# Substitutions in an antibody Fv against EIIBC-Fru

A loop leucine of EIIBC-Fru (Terrabacteria group), cradled by the starting antibody's CDR-H3, marked a site made of glycine-rich segments beside a helix.

Target sequence: MKVVAVTSCATGIAHTYMAAEAIMKVCKERGYKCKVEKQGALGLEDKLRDRDIKEADLIVFANDVGLTKAERFEPYKDKIFQTKPHEVIKDPNIIFSGK

Starting Fv: VH: EVQLVESGGGLVQPGGSLRLSCAASGFTISKSLMNWVRQAPGKGLEWVGEILPKALGSTTHYAESVKGRFTISRDDSKNSLYLQMNSLKTEDTAVYYCARLDSGNGGGRKIPTGFDPWGQGTTVTVSS VL: DIVMTQTPLSLSVTPGQPASISCKSSQSLTFSEGLNFLNWVLQKPGQSPQRLIYEVSNRASGVPDRFSGSGSGTDFTLKISRVEAEDVGVYYCMQLFDPPTFGQGTKLEIK

Structure prediction before any mutation:
């Protein structure tokens, strides 16, 4: 199973990175491939390419604010699980609850 | 190496306006989250606001004490950060610092690592 | 906003002796992954602030190993194992959570 995610909190500092870490960790525990784009204090990091998005089985949006370049995901909206950075930080397993 | 230099401080009357500048060298200011921090005479440090990297739309956020009166902006061609201060109050009297939110390795990954560098500061005095 | 509370607010130390500064946050800065955004900043007399320690315990470049940070949750500590004359100044804890806030500062003096 391949998971991709985008994280972005309001101030772009702590929660962006904490959510990314939480998602990476839960995917690693399950043996899933995972790539997380961070839209935060250090800019656009680990940017998802069109191939990454196309090949994903699950797409996670963990954001408090609108995502930069969100049009990349429009063809794949049925794979998107929408949540908030603080929810994923609290319990990252929620990303699998919408199977 | 990396350096920030503030300018534009001075004496201004209550209700007045002032624009501070922060010139960056050794790094590209538009790729960093930039901050303004102030320190009133004899007091501690107070965060004033931030501007996010250009790749994230240069969104700004402010402390409640300055919201609606202060505006942060960036000029990429001059590699410079600005603080426009309007409707100044005596409680805005402070040394104003600009600071970059830096990155480094935390546990083998790139993370935000606090403010570095800080500028040398510019003094704003709001007095009748 | 997260309130950062430092104790003591002032410290007078004989050169060569240890110093310890406590910082308490109004909410936890620690998550299940052990990631913390707690920093220490030093402002020497007549100078601008400078980064001292980031992510609780990592010394910034050029910071001597006599400085160490520790803690988790809401309780954090900065220690100086042997205070030197160049260590005088005001020490601030700072959180990078949302939005950034500073402790009141702890003034370190040599007696």
């Amino acid at each position: 199973m391949k998971v991709v995610a985008v994280t972005s909190c309001a101030t772009g500092i702590a929660h962006t990175y904490m959510a990314a870490e939480a998602i990476m960790k839960v995917c690693k525990e399950r043996g899933y491939k995972c790539k997380v784009e961070k839209q935060g204090a250090l800019g656009l990091e680990d940017k998802l390419r069109d191939r990454d998005i196309k090949e994903a089985d699950l797409i996670v949006f963990a954001n408090d604010v609108g995502l930069t370049k969100a049009e990349r995901f429009e063809p794949y909206k049925d794979k998107i699980f929408q949540t908030k950075p603080h929810e994923v930080i609290k319990d990252p397993n929620i990303i699998f609850s919408g199977k | 190496e990396v350096q920030l230099v503030e300018s534009g401080g001075g004496l201004v009357q209550p209700g007045g306006s002032l624009r501070l500048s922060c010139a960056a060298s050794g790094f590209t200011i538009s790729k960093s989250l930039m901050n303004w921090v102030r320190q009133a005479p004899g007091k501690g440090l107070e965060w004033v606001g931030e501007i996010l990297p250009k790749a994230l739309g240069s969104t700004t956020h402010y402390a409640e004490s300055v919201k609606g009166r202060f505006t942060i902006s960036r000029d990429d061609s001059k590699n410079s950060l600005y603080l426009q201060m309007n409707s100044l109050k005596t409680e805005d009297t402070a040394v104003y610092y600009c600071a970059r939110l830096d990155s480094g390795n935390g546990g083998g990954r790139k993370i935000p690592t606090g403010f570095d560098p800080w500028g040398q500061g510019t003094t704003v005095t709001v007095s009748s | 906003d997260i309130v950062m509370t430092q104790t003591p607010l002032s410290l007078s130390v004989t050169p060569g002796q240890p110093a310890s500064i406590s910082c308490k946050s109004s909410q936890s800065l620690t998550f299940s992954e052990g990631l913390n955004f707690l920093n220490w900043v030093l402002q020497k007399p007549g100078q601008s602030p400078q980064r001292l320690i980031y992510e609780v315990s990592n010394r910034a470049s050029g910071v001597p190993d006599r400085f160490s940070g520790s803690g988790s949750g809401t309780d954090f500590t900065l220690k100086i194992s042997r205070v030197e004359a160049e260590d005088v100044g005001v020490y601030y804890c700072m959180q990078l959570f949302d939005p950034p806030t500073f402790g009141q500062g702890t003034k370190l003096e040599i007696k």

All structures were computer models, and binding effects were predicted from them rather than measured. Binder residues carry H: (heavy) or L: (light), target residues have no prefix, and numbering is sequential along each chain.

## H:K31D + H:A55S + L:F31V + L:L35R

H:K31 had no stable contact, and H:A55 grazed T68. In CDR-L1, L:F31 rested on M18 and L:L35 on Y17. The variant was predicted to bind far less avidly than the running best, the starting design. It gave no reliable pose, so contacts could not explain the loss.

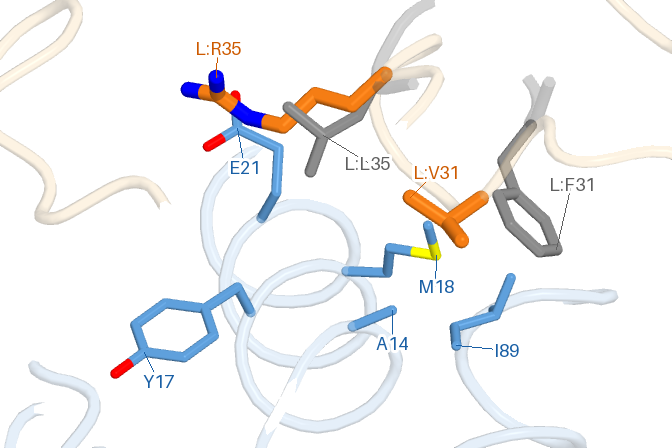
L:F31V and L:L35R are laid onto the earlier pose near Y17 and M18, with old side chains gray, new ones orange and target residues blue. These views use one predicted model apiece and draw its polar contacts as dashes; the description keeps to bonds found in a majority of the models.

## H:L56H + H:K110I + L:L96I

H:L56 in CDR-H2 lay against Q39 and G40, H:K110 in CDR-H3 against L42, and L:L96 in CDR-L3 against I13. With the running best as the baseline, these substitutions lowered predicted affinity. The histidine hydrogen-bonded to the G40 backbone and H:I110 added G43, but L:I96 only brushed I13. The gains may not have offset that looser packing.

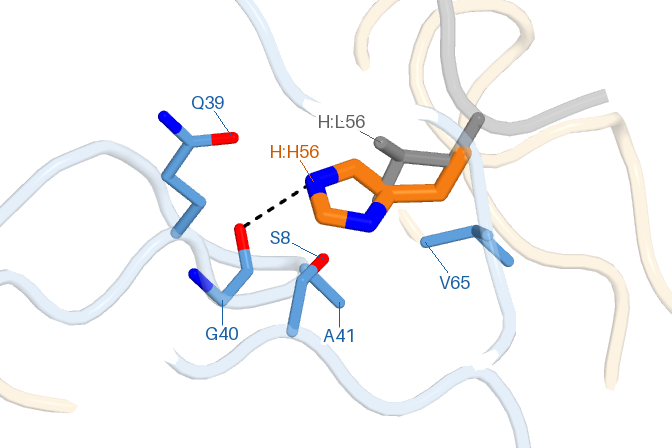
H:L56H is shown near Q39, G40 and A41, with the old binder laid onto the new pose.

## H:A55S + H:L56H + H:N105R + H:K110I

H:A55 grazed T68, H:L56 met Q39 and G40, H:K110 met L42, and H:N105 in CDR-H3 had no lasting partner. Relative to the running best, the set strengthened the modelled association and was carried forward.

H:H56 hydrogen-bonded to S8 and the Q39 backbone while touching G40, A41 and V65. H:I110 lay along L42 to E45, its backbone bonding to E45. H:S55 and H:R105 made little or no contact. Histidine plausibly suited the exposed polar groups and isoleucine the leucine-bearing stretch, although neither was tested alone.

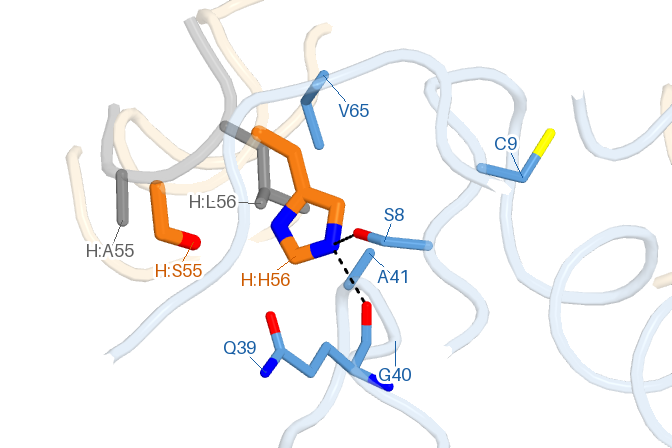
H:L56H and H:A55S are shown near S8, Q39 and V65, with the old binder laid onto the new pose.

## H:L52I + H:P53Q + H:S103T + L:F97R

In CDR-H2, H:L52 touched A10 and A41, and H:P53 touched A41. H:S103 met L42, and L:F97 covered A14. This variant was expected to show much weaker binding than the running best. No dependable pose emerged; polar or charged groups may have fitted poorly against the alanines.

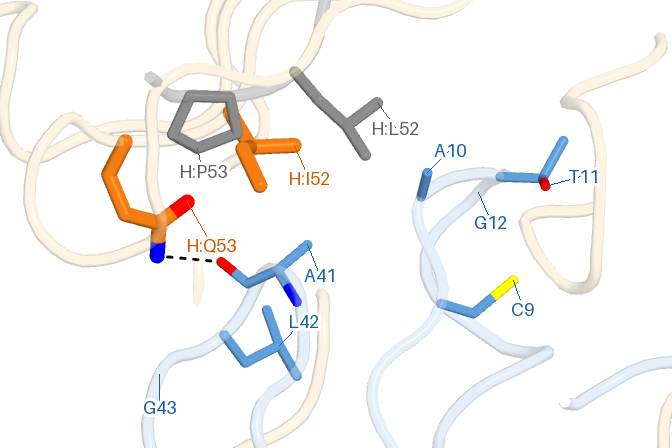
H:L52I and H:P53Q are shown near A10 and A41.

## H:E50A + H:L52Y + H:I110V + H:P112L

H:E50 hydrogen-bonded to the G12 backbone, and H:L52 met A10 and A41. In CDR-H3, H:I110 followed L42 to E45 and H:P112 bridged I13 and L42. The resulting binder was predicted to bind far less avidly than the running best. Its placement was uncertain, leaving the cause unresolved.

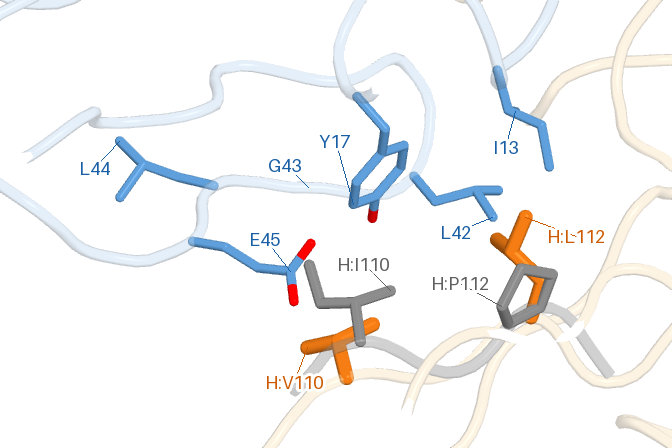
H:I110V and H:P112L are laid onto the earlier pose near I13, L42 and E45.

## H:P53M + H:I110Y + L:F31N + L:D98G

H:P53 touched A41, and H:I110 ran from L42 to E45. L:F31 covered A14, Y17 and M18, while L:D98 met T11 and H15. Against the running best, computed affinity fell sharply. Without a trustworthy pose, lost nonpolar cover on the helix was only a possible explanation.

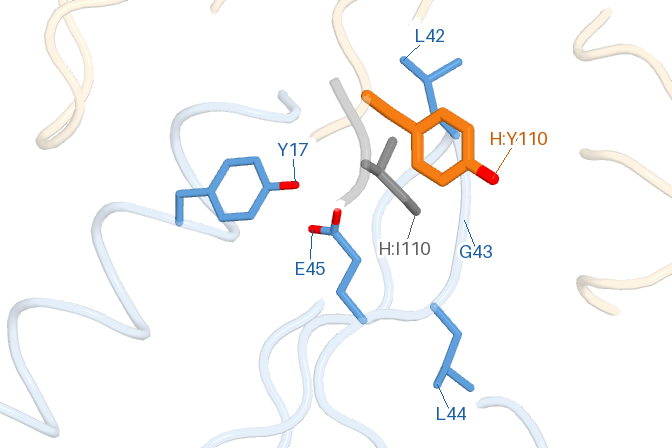
H:I110Y is shown near Y17, L42 and E45.

## H:L101M + H:P112A

Both original CDR-H3 residues sat against I13 and L42. Relative to the running best, the pair weakened the predicted association. Methionine kept both partners, but alanine lost L42, and hydrogen bonds to the A10 and G12 backbones disappeared elsewhere. Removing the rigid proline may have loosened the fit.

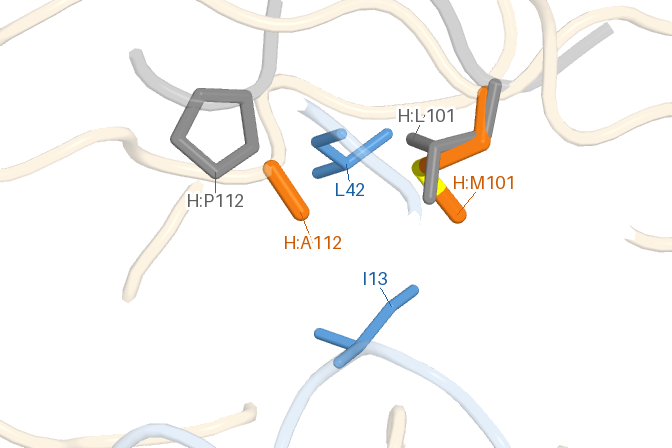
H:L101M and H:P112A are shown beside I13 and L42.

## H:G106I + L:F31V + L:L35R

L:F31 covered A14, Y17 and M18, whereas H:G106 and, by now, L:L35 lacked stable contacts. The variant was expected to bind more strongly than the running best, and replaced it.

L:R35 formed a salt bridge with E45, L:V31 retained A14 and Y17, and H:I106 found no steady partner. H:R105 gained a hydrogen bond to the L44 backbone. Charge pairing probably helped, but both light-chain substitutions had also appeared in the first variant, so any benefit seemed to depend on context.

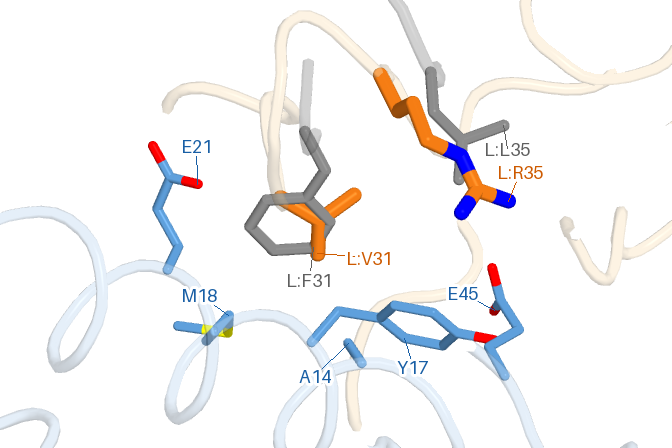
L:F31V and L:L35R are shown near Y17, M18 and E45.

## H:H56W + L:L96Y

H:H56 hydrogen-bonded to S8 and the Q39 backbone, and L:L96 touched I13. With these larger aromatics, the binder was predicted to bind much less avidly than the running best. Tryptophan packed broadly but made neither bond, while tyrosine kept I13. H:L52 lost A10 and A41, suggesting that bulk displaced neighbors without compensating for the polar contacts.

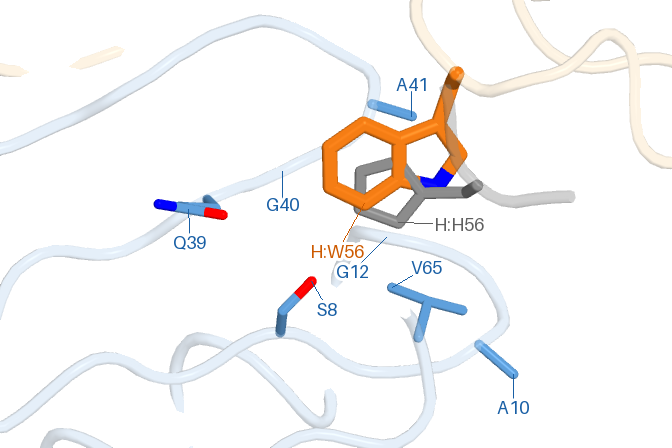
H:H56W is shown near S8, Q39, G40 and V65.

## H:T59F + H:I110Y

H:T59 in CDR-H2 skimmed A10, and H:I110 contacted L42, G43 and E45. With the running best as the baseline, the pair greatly lowered modelled affinity. Phenylalanine reached V65, and tyrosine kept the backbone bond to E45 but lost G43. H:H56 exchanged its S8 bond for one to the G40 backbone, so the rings may have shifted the loops.

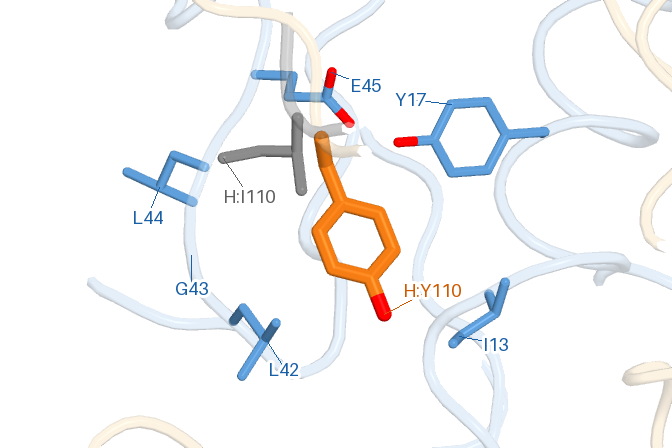
H:I110Y is shown beside L42, G43 and E45.

## L:S32D + L:R35Q

L:S32 touched Y17 and hydrogen-bonded to E21, while L:R35 paired with E45. Relative to the running best, these substitutions markedly weakened the computed association. L:D32 made only a backbone bond to E21, and L:Q35 grazed Y17. Losing a positive charge and adding a negative one near glutamates was probably unfavorable, even though H:R109 picked up a salt bridge to E45.

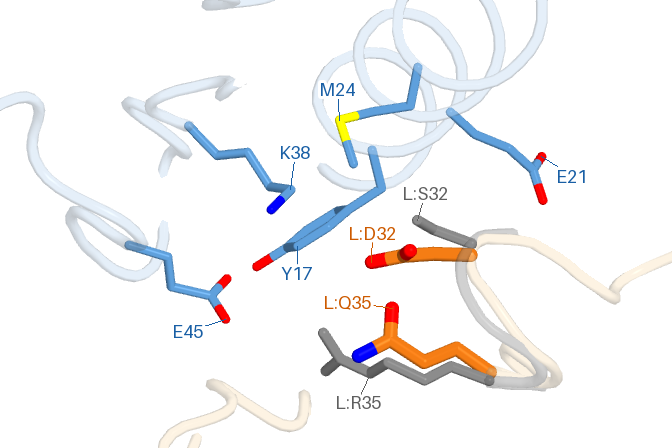
L:S32D and L:R35Q are shown near Y17, E21 and E45.

## L:S32G + L:L96I

L:S32 engaged Y17 and E21, and L:L96 rested on I13. The variant was expected to show stronger binding than the running best and was carried forward.

The new residues merely brushed E21 and I13, respectively. Elsewhere, H:L33 gained I13 and L42, and H:H56 bonded to the A41 backbone. Local contacts did not explain the gain, though glycine may have let the interface resettle. L:L96I had now appeared in both a loss and a gain, leaving its own effect unclear.

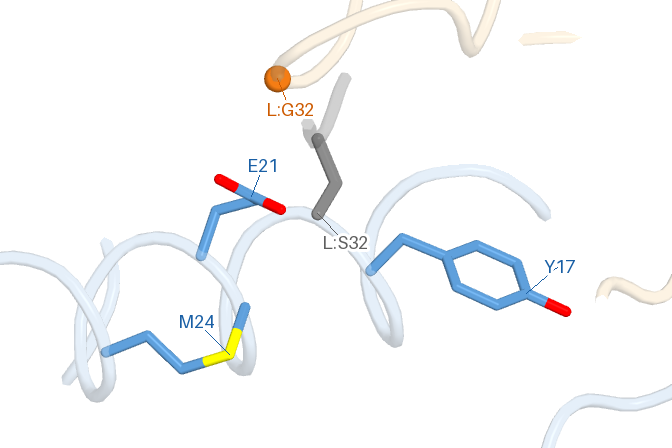
L:S32G is shown near Y17 and E21.

## H:P53S + H:G104D

H:P53 lay on A41, and H:G104 had no consistent contact. This binder was predicted to bind far less avidly than the running best. Serine scarcely reached A41, aspartate found no partner, and H:H56 traded its S8 and A41 bonds for one to the C9 backbone. Proline may have helped hold CDR-H2 in shape.

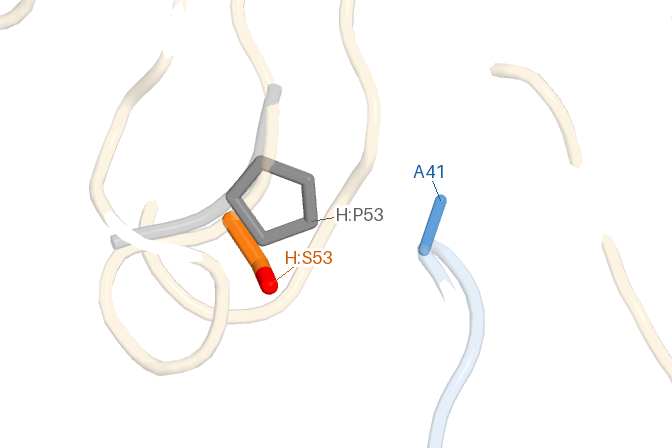
H:P53S is shown beside A41.

## H:P53A + H:P112A + L:V31I

H:P53 met A41, H:P112 met L42, and L:V31 touched Y17 and M18. Compared with the running best, predicted affinity dropped steeply. Isoleucine added A14 and E21, but the alanines made little or no contact, and hydrogen bonds to the A41 and L42 backbones vanished. Losing the prolines probably outweighed the extra helix coverage.

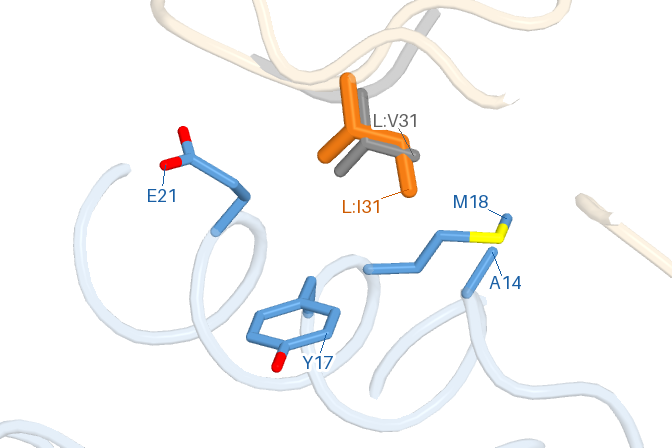
L:V31I is shown near A14, Y17, M18 and E21.

## H:L52F + H:L101W

H:L52 contacted A10 and A41, and H:L101 contacted I13 and L42. Relative to the running best, the pair greatly weakened the modelled association. Both aromatics kept those partners, and phenylalanine added T11 and G12. However, H:L33 lost L42, and the bonds from H:H56 to A41 and H:S103 to L42 disappeared, suggesting crowding.

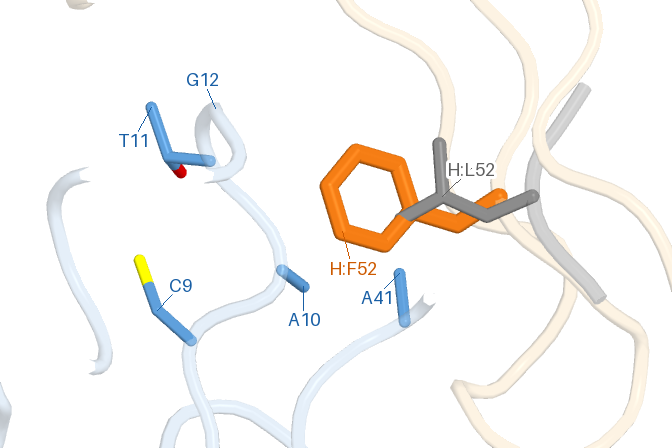
H:L52F is shown near A10, T11, G12 and A41.

## The resulting design

The overall best carried H:A55S + H:L56H + H:N105R + H:G106I + H:K110I + L:F31V + L:S32G + L:L35R + L:L96I. It was predicted to bind far more strongly than the start, with a confidently modelled interface.

Final Fv: VH: EVQLVESGGGLVQPGGSLRLSCAASGFTISKSLMNWVRQAPGKGLEWVGEILPKSHGSTTHYAESVKGRFTISRDDSKNSLYLQMNSLKTEDTAVYYCARLDSGRIGGRIIPTGFDPWGQGTTVTVSS VL: DIVMTQTPLSLSVTPGQPASISCKSSQSLTVGEGRNFLNWVLQKPGQSPQRLIYEVSNRASGVPDRFSGSGSGTDFTLKISRVEAEDVGVYYCMQIFDPPTFGQGTKLEIK

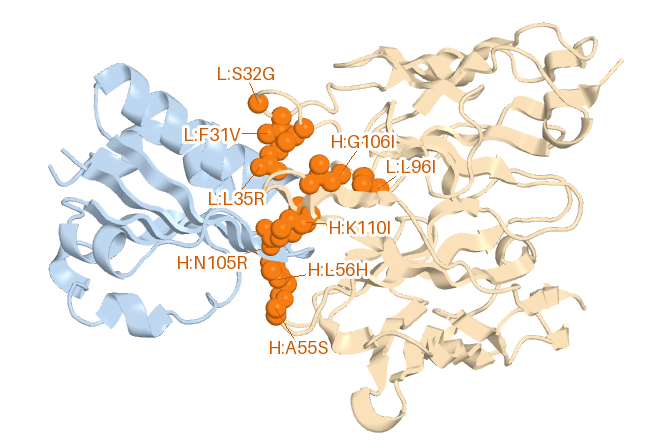
The final complex shows the target in pale blue and the binder in pale orange, with side chains that differ from the start as orange spheres.

## What the predictions favored

Around I13 and L42, the predictions favored medium-sized nonpolar side chains: H:L33, H:L101, H:I110 and H:P112. At A41 they favored H:L52 and H:P53, with H:H56 supplying hydrogen bonds to S8 and nearby backbone. On the helix, the preferred design placed nonpolar L:V31, L:F37 and L:F97, with glycine at L:32 and a positive L:R35 facing E45.

Substitutions always came in groups, so these individual preferences remained inferences. The predictions disfavored variants that replaced either interface proline, made CDR-L1 more negative, or put bulky aromatics at H:52, H:56, H:101 or H:110, even when the new side chain touched more of the target.